The target is a DUF3303 domain-containing protein from Saprospirales.

Target sequence: MPTYLIIEHFRAGKVRELYRRFDERGRMLPPGLHYLDSWINESVTTCYQLMESDSREALEEWMDHWKDLVDFEVVPVISSARAREKALGGAAKK

Starting nanobody, numbered sequentially along the chain: QVQLQESGGGLVQAGGSLRLSCAASGTILSINSAGWYRQAPGKEREFVATISSDGRTRYADSVKGRFTISRDNAKNTVYLQMNSLKPEDTAVYYCAVAIEYRGRYGRSYEYWGQGTQVTVSS

Here is the predicted structure of the unmutated complex.
């Protein structure tokens, strides 16, 4: 299942509304999209959220619920073990 | 806790139509989001359609304009109307729902149906 690091930049003046909506409706995850963990910077302007998804469309449905409050950056990521394999597997064939 | 009952699959000729249903029952307050995925033999499961709690829909490009997802909140049932079916639509179709339980925010659970076979003959 593909993994994404989602960088959420809270729009100016929207952080209270974001947490109010979260308190009322939760994350609103569609089926096929899974929350793993998240971290917020100390000034509460940016969230770094790790997610897995069966489809990009599920991720986009989720982002639609929050696009009025958040600007998103979507970064596909792989594990450190997989990154090592890719980097070393770039050696010449044969 | 939650049971999903799928129906509506089967064999159909190309150009035909089918309507899939997925009824959720058990201790639920509301379906938050629902969707359909499909898996053809030897292929990875792929997204088909999704419908959000506010009724917004998304479709895979391959089905856009032919398939329609809808929901009946009073019956906790999700539908997939499939028109202009093609042999390429042959797959096992899975209903999936995210169920929200009353109380603490962030509490949402994912449930999947067993799948229903759709076969489109040429």
């Amino acid at each position: 299942m593909p993994t994404y690091l989602i960088i959420e930049h809270f729009r100016a003046g929207k952080v209270r509304e974001l947490y109010r909506r979260f308190d009322e409706r939760g994350r609103m995850l569609p089926p096929g999209l899974h929350y793993l963990d998240s971290w917020i910077n100390e000034s509460v302007t940016t969230c770094y959220q790790l997610m897995e998804s069966d489809s990009r469309e599920a991720l986009e449905e989720w982002m639609d619920h929050w696009k009025d409050l958040v600007d998103f950056e979507v970064v596909p990521v792989i594990s450190s073990a997989r990154a090592r394999e890719k980097a070393l597997g770039g050696a010449a064939k044969k | 806790q939650v049971q999903l009952q799928e129906s509506g699959g089967g064999l159909v000729q190309a150009g035909g139509s089918l309507r899939l249903s997925c009824a959720a029952s058990g201790t639920i307050l509301s379906i938050n989001s629902a969707g359909w995925y499909r898996q053809a033999p030897g292929k990875e499961r792929e997204f088909v359609a999704t419908i959000s709690s506010d009724g917004r829909t998304r479709y895979a490009d391959s089905v856009k304009g032919r398939f329609t997802i809808s929901r009946d909140n009073a019956k906790n049932t999700v539908y997939l109307q499939m028109n202009s079916l093609k042999p390429e639509d042959t797959a096992v179709y899975y209903c999936a729902v995210a169920i929200e339980y009353r109380g603490r925010y962030g509490r949402s659970y994912e449930y999947w149906g067993q799948g229903t076979q759709v076969t489109v003959s040429s």

All structures and binding outcomes here come from computer models of the complex, and none has been measured.

## Mutant 1

With asparagine in place of Ser33 and proline in place of Val97 in the binder, does predicted binding go down? Yes, sharply.

In the parent sequence, Ser33 of CDR1 rests against the target's Pro30 and hydrogen-bonds to its Glu61, while Val97 only grazes its Pro31. The mutant cannot be placed reliably. Proline may distort the strand leading into CDR3, but either replacement could be responsible, and neither is kept.

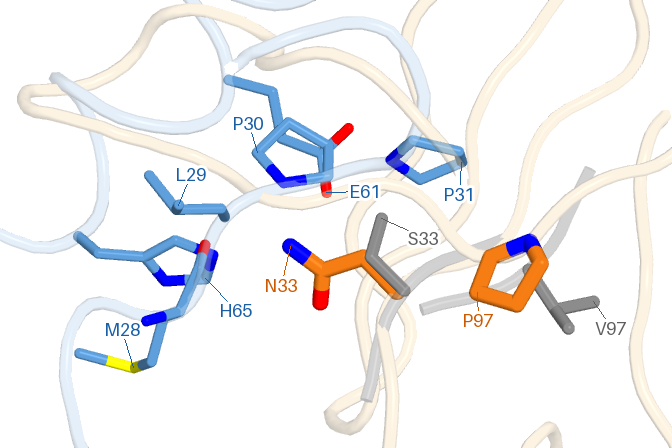
Asparagine (orange) in place of Ser33 and proline in place of Val97 (old side chains gray), overlaid on the parent's pose near target Pro30, Pro31 and Glu61 (blue). Each close-up shows one of several predicted models, with close polar atoms joined by dashes; the text counts only contacts that most of the models share.

## Mutant 2

Is glutamine in place of the binder's Asn32 predicted to improve on the parent sequence? No, it is a step backward.

Asn32, in CDR1, lightly brushes the target's Met28 and Leu29. Glutamine carries the same amide one carbon farther out, yet leaves the binding position uncertain. Such faint original contacts do not explain the loss. Asn32 stays.

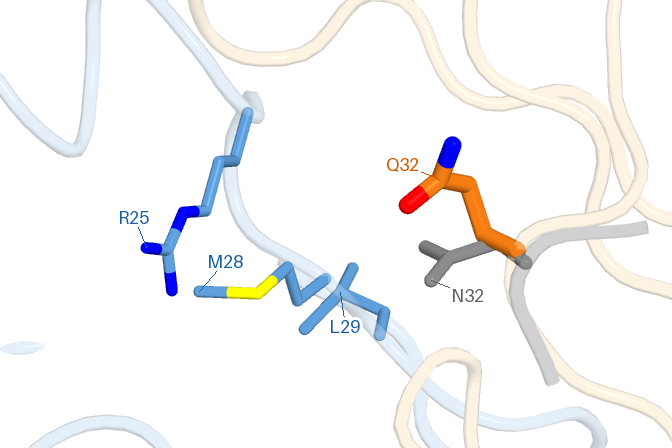
Glutamine in place of Asn32, with target Arg25, Met28 and Leu29.

## Mutant 3

Would passing over isoleucine in place of Arg58, with phenylalanine in place of Tyr105, mean missing a better binder? No, predicted binding declines steeply.

The binder's Arg58, in CDR2, lies against the target's Glu60 and Glu61 and forms salt bridges with Glu60 and Asp64. Its Tyr105 merely skims the target's Asp23. No dependable complex emerges for the mutant. Removing a positive charge from an acidic patch is the likelier cause, though the pairing leaves this unproven.

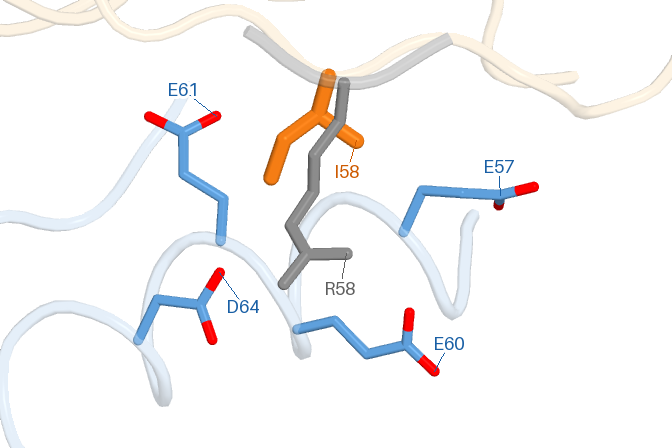
Isoleucine in place of Arg58, with target Glu60, Glu61 and Asp64.

## Mutant 4

Does tryptophan in place of the binder's Ala96 reduce predicted binding? Yes, greatly.

Ala96, at the base of CDR3, sits directly against the target's Pro31. With tryptophan, the model finds no convincing arrangement. Aromatic rings often stack well on proline, but a gap that a methyl group already fills probably has no room for an indole.

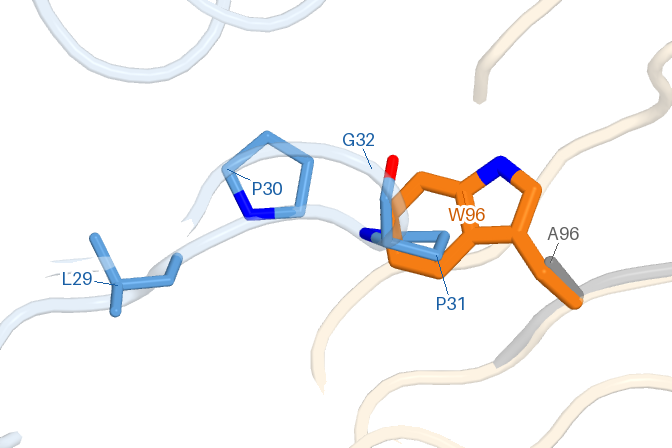
Tryptophan in place of Ala96, overlaid on the parent's pose near target Pro30, Pro31 and Gly32.

## Mutant 5

With serine in place of Arg56 and valine in place of Ala98 in the binder, does predicted binding fall? No, it rises, and this mutant becomes the parent sequence.

Ala98 in CDR3 only grazes the target's Leu29, Pro30 and Pro31, whereas valine settles against Leu29 and Pro31. In CDR2, position 56 trades a faint contact with the target's Asp64 for one with His65.

The whole binder also shifts. Its Asn32 gains hydrogen bonds to the target backbone at Arg25 and Met28, and its Ser33 leaves Pro30 and Glu61 to bond with the backbone of Leu29. Its Phe47 loses contact with the target's Ser55. Fuller nonpolar packing by valine plausibly helps, but the credit belongs to the pair.

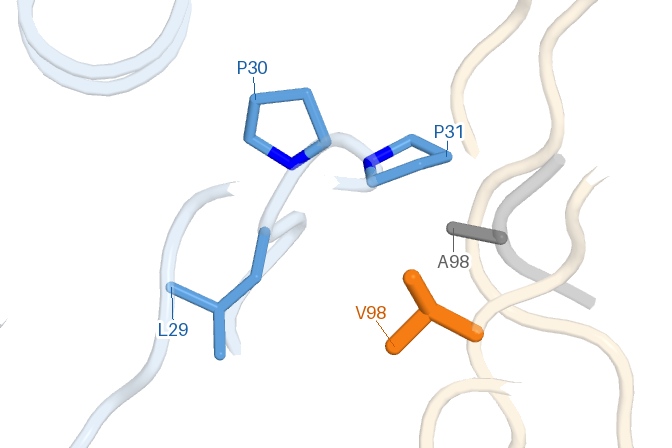
Valine in place of Ala98, with target Leu29, Pro30 and Pro31.

## Mutant 6

Is leucine in place of the binder's Glu100 an improvement in the model? No, it is a large step backward.

Glu100, in CDR3, lies on the target's Gly26 and hydrogen-bonds to the backbone of Arg27. Leucine is similar in size but has no polar tip, and the mutant lacks a trustworthy pose. This suggests that the site needs a hydrogen-bonding partner as well as something to fill it.

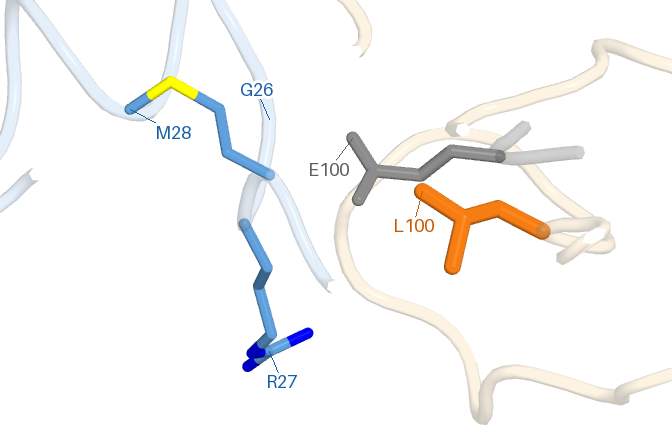
Leucine in place of Glu100, with target Gly26, Arg27 and Met28.

## Mutant 7

Would dropping the binder with tyrosine in place of Gly35 and threonine in place of Glu100 forfeit a gain? No, it is expected to bind far more weakly.

Gly35, at the end of CDR1, is just within reach of the target's Pro31, so a large ring could crowd it. Threonine is polar but may be too short to keep Glu100's bond to the target's Arg27 backbone. The complex is too uncertain to tell these effects apart.

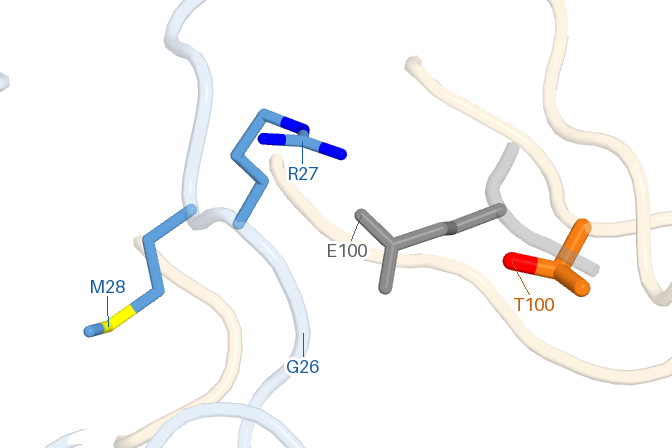
Threonine in place of Glu100, overlaid on the parent's pose near target Gly26 and Arg27.

## Mutant 8

Does threonine in place of the binder's Ser52 weaken modelled binding? Yes, it does.

In the parent sequence, this CDR2 serine hydrogen-bonds to the target's His65. Threonine presses against the histidine but loses the bond. Its extra methyl group may turn the hydroxyl away, so serine is retained.

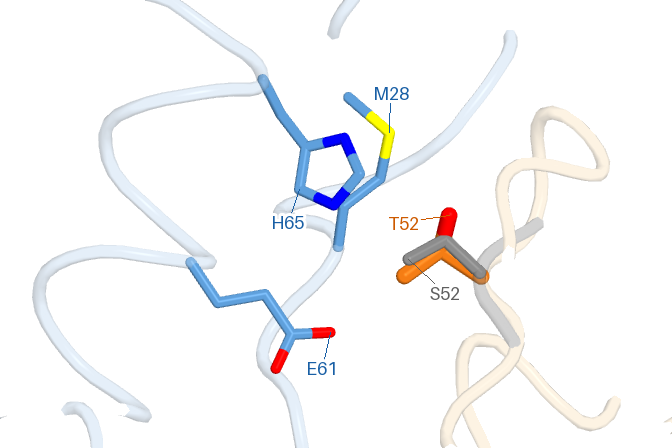
Threonine in place of Ser52, with target Met28, Glu61 and His65.

## Mutant 9

Does predicted binding drop when the binder has isoleucine in place of Ser33 and phenylalanine in place of Arg104? Yes, by a wide margin.

Ser33 hydrogen-bonds to the target's Leu29 backbone, which an isoleucine side chain cannot do. Arg104, in CDR3, has only a glancing contact with the target's Phe22. The mutant has no well-defined position on the target. The missing hydroxyl is a reasonable suspect, although phenylalanine may contribute.

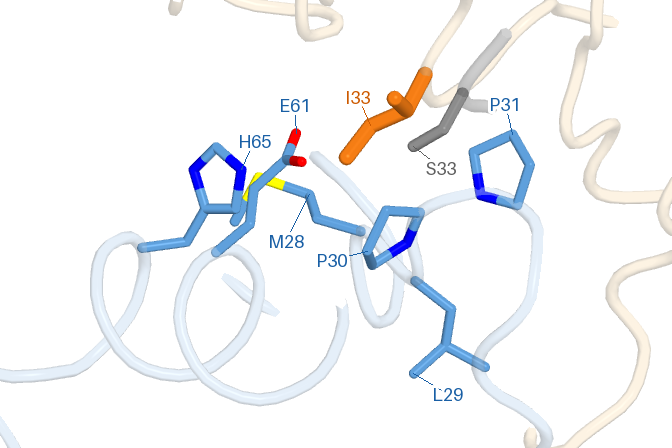
Isoleucine in place of Ser33, with target Met28, Leu29 and Pro30.

## Mutant 10

Are serine in place of Asp54 and alanine in place of Glu110 predicted to improve the binder? No, they set it far back.

The binder's Asp54, in CDR2, forms a salt bridge with the target's Arg25. Its Glu110, in CDR3, lies against the target's Pro31 and hydrogen-bonds to His34 and the Gly32 backbone. Without these carboxylates, no reliable pose is found. Both look like anchors, but their separate worth is unknown.

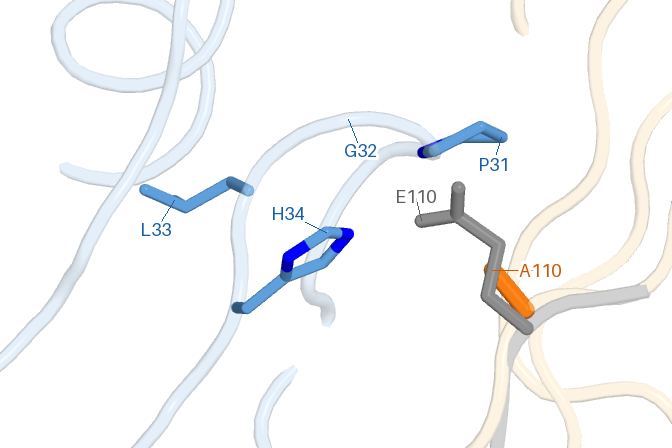
Alanine in place of Glu110, overlaid on the parent's pose near target Pro31, Gly32 and His34.

## Mutant 11

Would leaving out isoleucine in place of Ser53, with phenylalanine in place of Tyr105, mean overlooking a better binder? No, predicted binding is about the same, and the parent sequence stands.

The binder's Ser53, in CDR2, touches the target's Arg25 and hydrogen-bonds to its backbone. Isoleucine gives up that bond but lies against both Arg25 and Met28, while the binder's Asn32 loses its bond to the Met28 backbone. Neither residue at position 105 makes lasting contact. The added packing may roughly offset the lost hydrogen bonds.

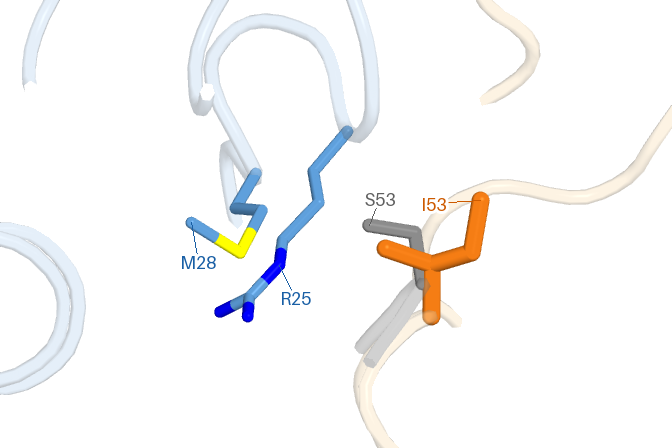
Isoleucine in place of Ser53, with target Arg25 and Met28.

## Mutant 12

Do histidine in place of Ala34 and aspartate in place of Ser108 lower the binder's predicted affinity? Yes, they lower it.

Ala34 in CDR1 brushes the target's Pro31, but histidine makes no steady contact. In CDR3, Ser108 just reaches the target's Leu29, whereas aspartate lies against its Leu29 and His34 and hydrogen-bonds to that histidine and the Tyr35 backbone.

The binder's Asn32 moves closer to the target's Met28 and Leu29, swapping a backbone bond at Arg25 for one at Leu29, and its Glu100 lifts off Gly26. These losses, or the cost of burying a charge, may outweigh the new contacts.

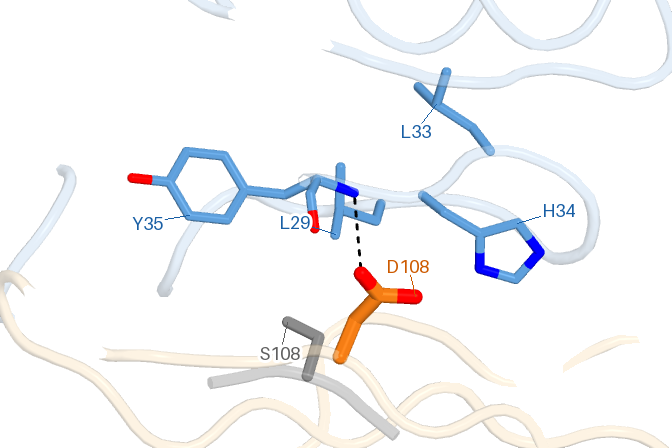
Aspartate in place of Ser108, with target Leu29, His34 and Tyr35.

## Mutant 13

With tryptophan in place of the binder's Val98, does computed binding go down? Yes, a long way.

Valine fits against the target's Leu29 and Pro31, while tryptophan leaves the complex unresolved. Alanine falls short of filling this space and tryptophan probably overfills it, which points to a modest nonpolar side chain.

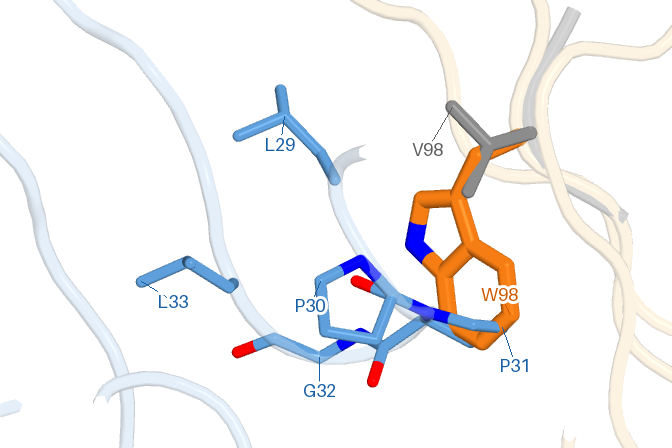
Tryptophan in place of Val98, overlaid on the parent's pose near target Leu29 and Pro31.

## Mutant 14

Is a binder with threonine in place of Ala34 and aspartate in place of Glu110 expected to beat the parent sequence? No, it falls far behind.

No credible pose remains. Aspartate keeps the charge of Glu110 but may not reach the target's Gly32 and His34. Threonine adds bulk where Ala34 skims the target's Pro31. Either could be at fault.

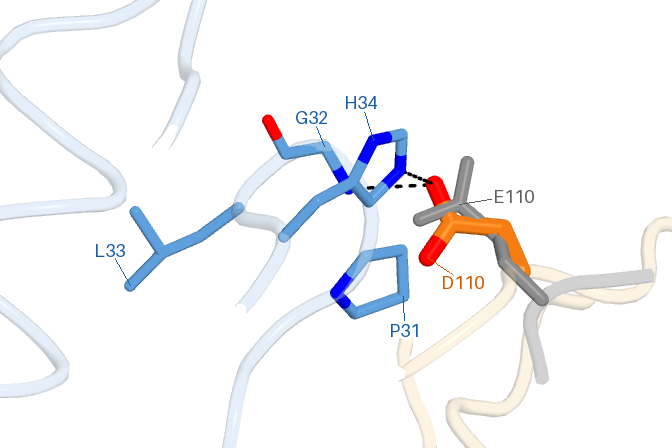
Aspartate in place of Glu110, with target Pro31, Gly32 and His34.

## Mutant 15

Would discarding glutamine in place of Ser52, with lysine in place of Arg58, cost us a better binder? No, modelled binding declines severely.

The binder's Ser52 bonds to the target's His65, and its Arg58 now forms a salt bridge with Glu61. The mutant cannot be positioned with confidence. Glutamine may be too long for the serine's spot, and lysine, though positive, lacks arginine's broad hydrogen-bonding tip.

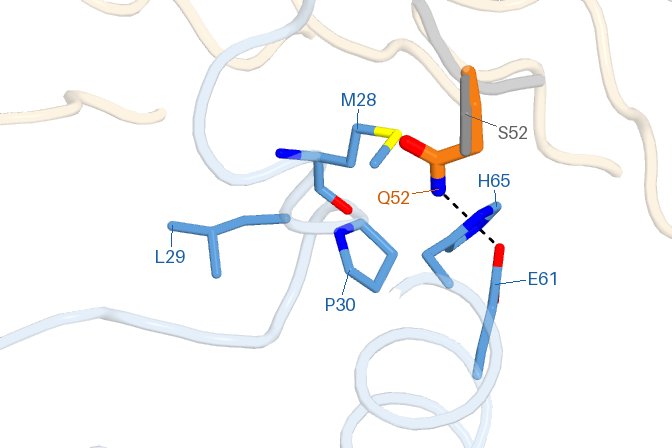
Glutamine in place of Ser52, with target Met28, Glu61 and His65.

## Mutant 16

Do phenylalanine in place of Ser53 and tyrosine in place of Ser108 reduce the binder's predicted affinity? Yes, they reduce it.

Phenylalanine spreads over the target's Arg25, Met28 and His65 but loses serine's bond to the Arg25 backbone. Tyrosine, like the serine before it, only brushes the target's Leu29. The binder's framework residues Tyr37, Arg45 and Phe47 gain contacts at the target's Asp54 and Ser55.

However, the binder's Asn32 loses its bonds to the Arg25 and Met28 backbone, and its Ser52 loses the bond to His65. The ring at position 53 may be prying this polar network apart.

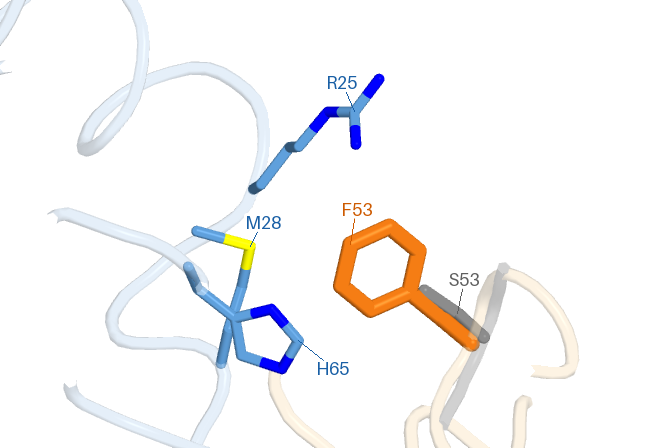
Phenylalanine in place of Ser53, with the parent overlaid on the new pose near target Arg25, Met28 and His65.

## Mutant 17

Does predicted binding fall with leucine in place of the binder's Gly106? No, it goes up, making this mutant the parent sequence.

Glycine in this part of CDR3 hardly reaches the target's Phe22 and Arg27. Leucine nestles against Phe22, Gly26 and Arg27, and the binder's Arg102 gains a hydrogen bond to the target's Asp23 backbone. Leucine probably fills an empty nonpolar space and may steady the loop, without displacing existing bonds.

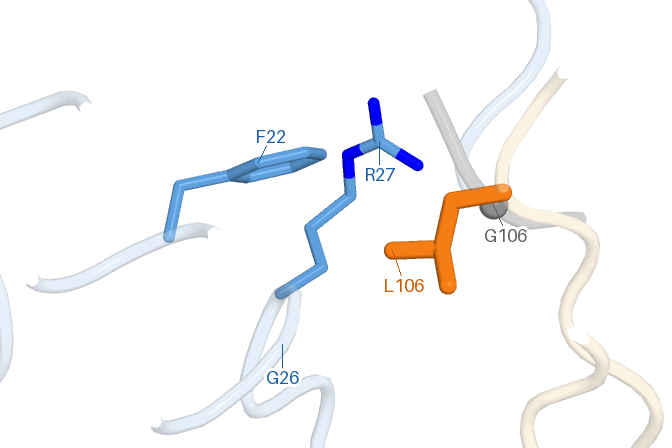
Leucine in place of Gly106, with target Phe22, Gly26 and Arg27.

## Mutant 18

Is phenylalanine in place of the binder's Ser56 a predicted improvement? No, it loses ground, and serine stays.

Serine only grazes the target's His65, whereas phenylalanine rests firmly against it. No other contact changes, so the contacts do not account for the decline.

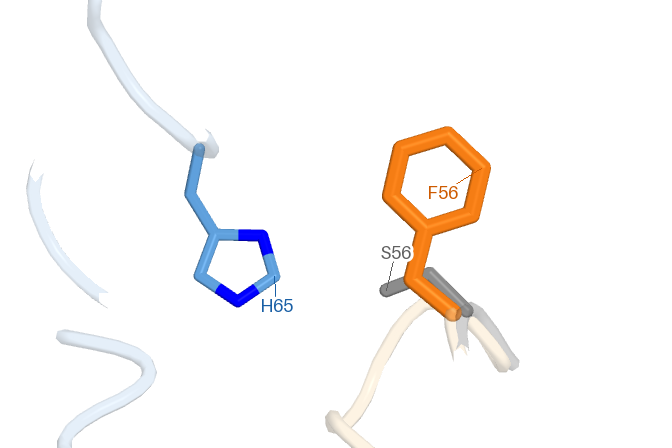
Phenylalanine in place of Ser56, with target His65.

## Mutant 19

Would setting aside asparagine in place of Ser33, with phenylalanine in place of Leu106, mean missing a stronger binder? No, predicted binding is much weaker.

At binder position 33, asparagine keeps serine's bond to the target's Leu29 backbone, adds one at Met28 and lies against both residues. At position 106, phenylalanine still meets the target's Phe22 but loses leucine's contacts with Gly26 and Arg27. The flat ring may fit poorly, although asparagine, also present in mutant 1, could carry its own cost.

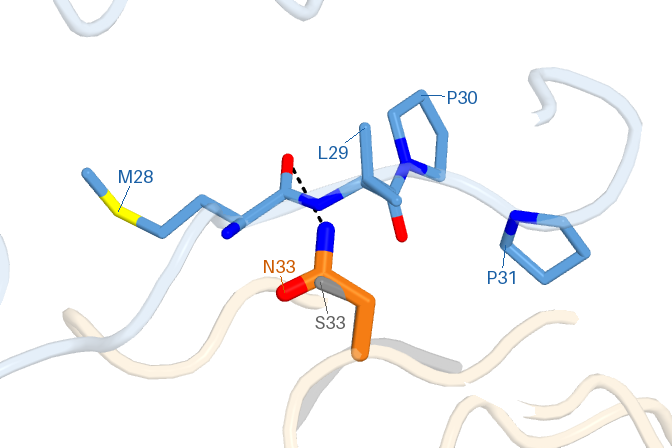
Asparagine in place of Ser33, with target Met28, Leu29 and Pro30.

## The resulting design

The best design is mutant 17, with serine in place of Arg56, valine in place of Ala98 and leucine in place of Gly106. It is predicted to bind far better than the starting nanobody, and its modelled interface is moderately confident.

Final sequence: QVQLQESGGGLVQAGGSLRLSCAASGTILSINSAGWYRQAPGKEREFVATISSDGSTRYADSVKGRFTISRDNAKNTVYLQMNSLKPEDTAVYYCAVVIEYRGRYLRSYEYWGQGTQVTVSS

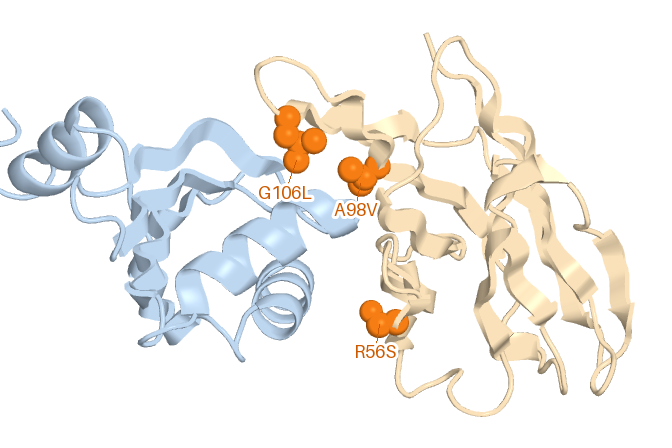
The final complex, with the target pale blue, the binder pale orange and the side chains that differ from the start as orange spheres.

## What the target wants

The predictions favor a binder that follows the target's exposed backbone from Phe22 to Gly32 with well-placed polar side chains. The binder's Asn32, Ser33 and Ser53 bond to it at Arg25, Met28 and Leu29, Glu100 at Arg27, and Arg102 at Phe22 and Asp23. Its Tyr37 and Glu110 continue the series at Pro31 and Gly32, with Glu110 also reaching His34.

Around these bonds, the models favor opposite charges, with the binder's Asp54 facing Arg25 and its Arg58, supported by Thr50, facing Glu61. They also favor nonpolar side chains sized to the space: Ala96 and Val98 against the target's Pro31, and Leu106 against its Phe22, Gly26 and Arg27. Near the target's His65, serine fares best at binder positions 52 and 56.

The predictions argue against tryptophan at binder positions 96 and 98, removing the polar tip of Glu100, and even small enlargements of Asn32 or Ser52. Replacing Ser33, Asp54, Arg58 or Glu110 also looks risky, though each is tested only alongside another replacement. Added bulk is most promising where it fills a gap and leaves the backbone hydrogen bonds intact.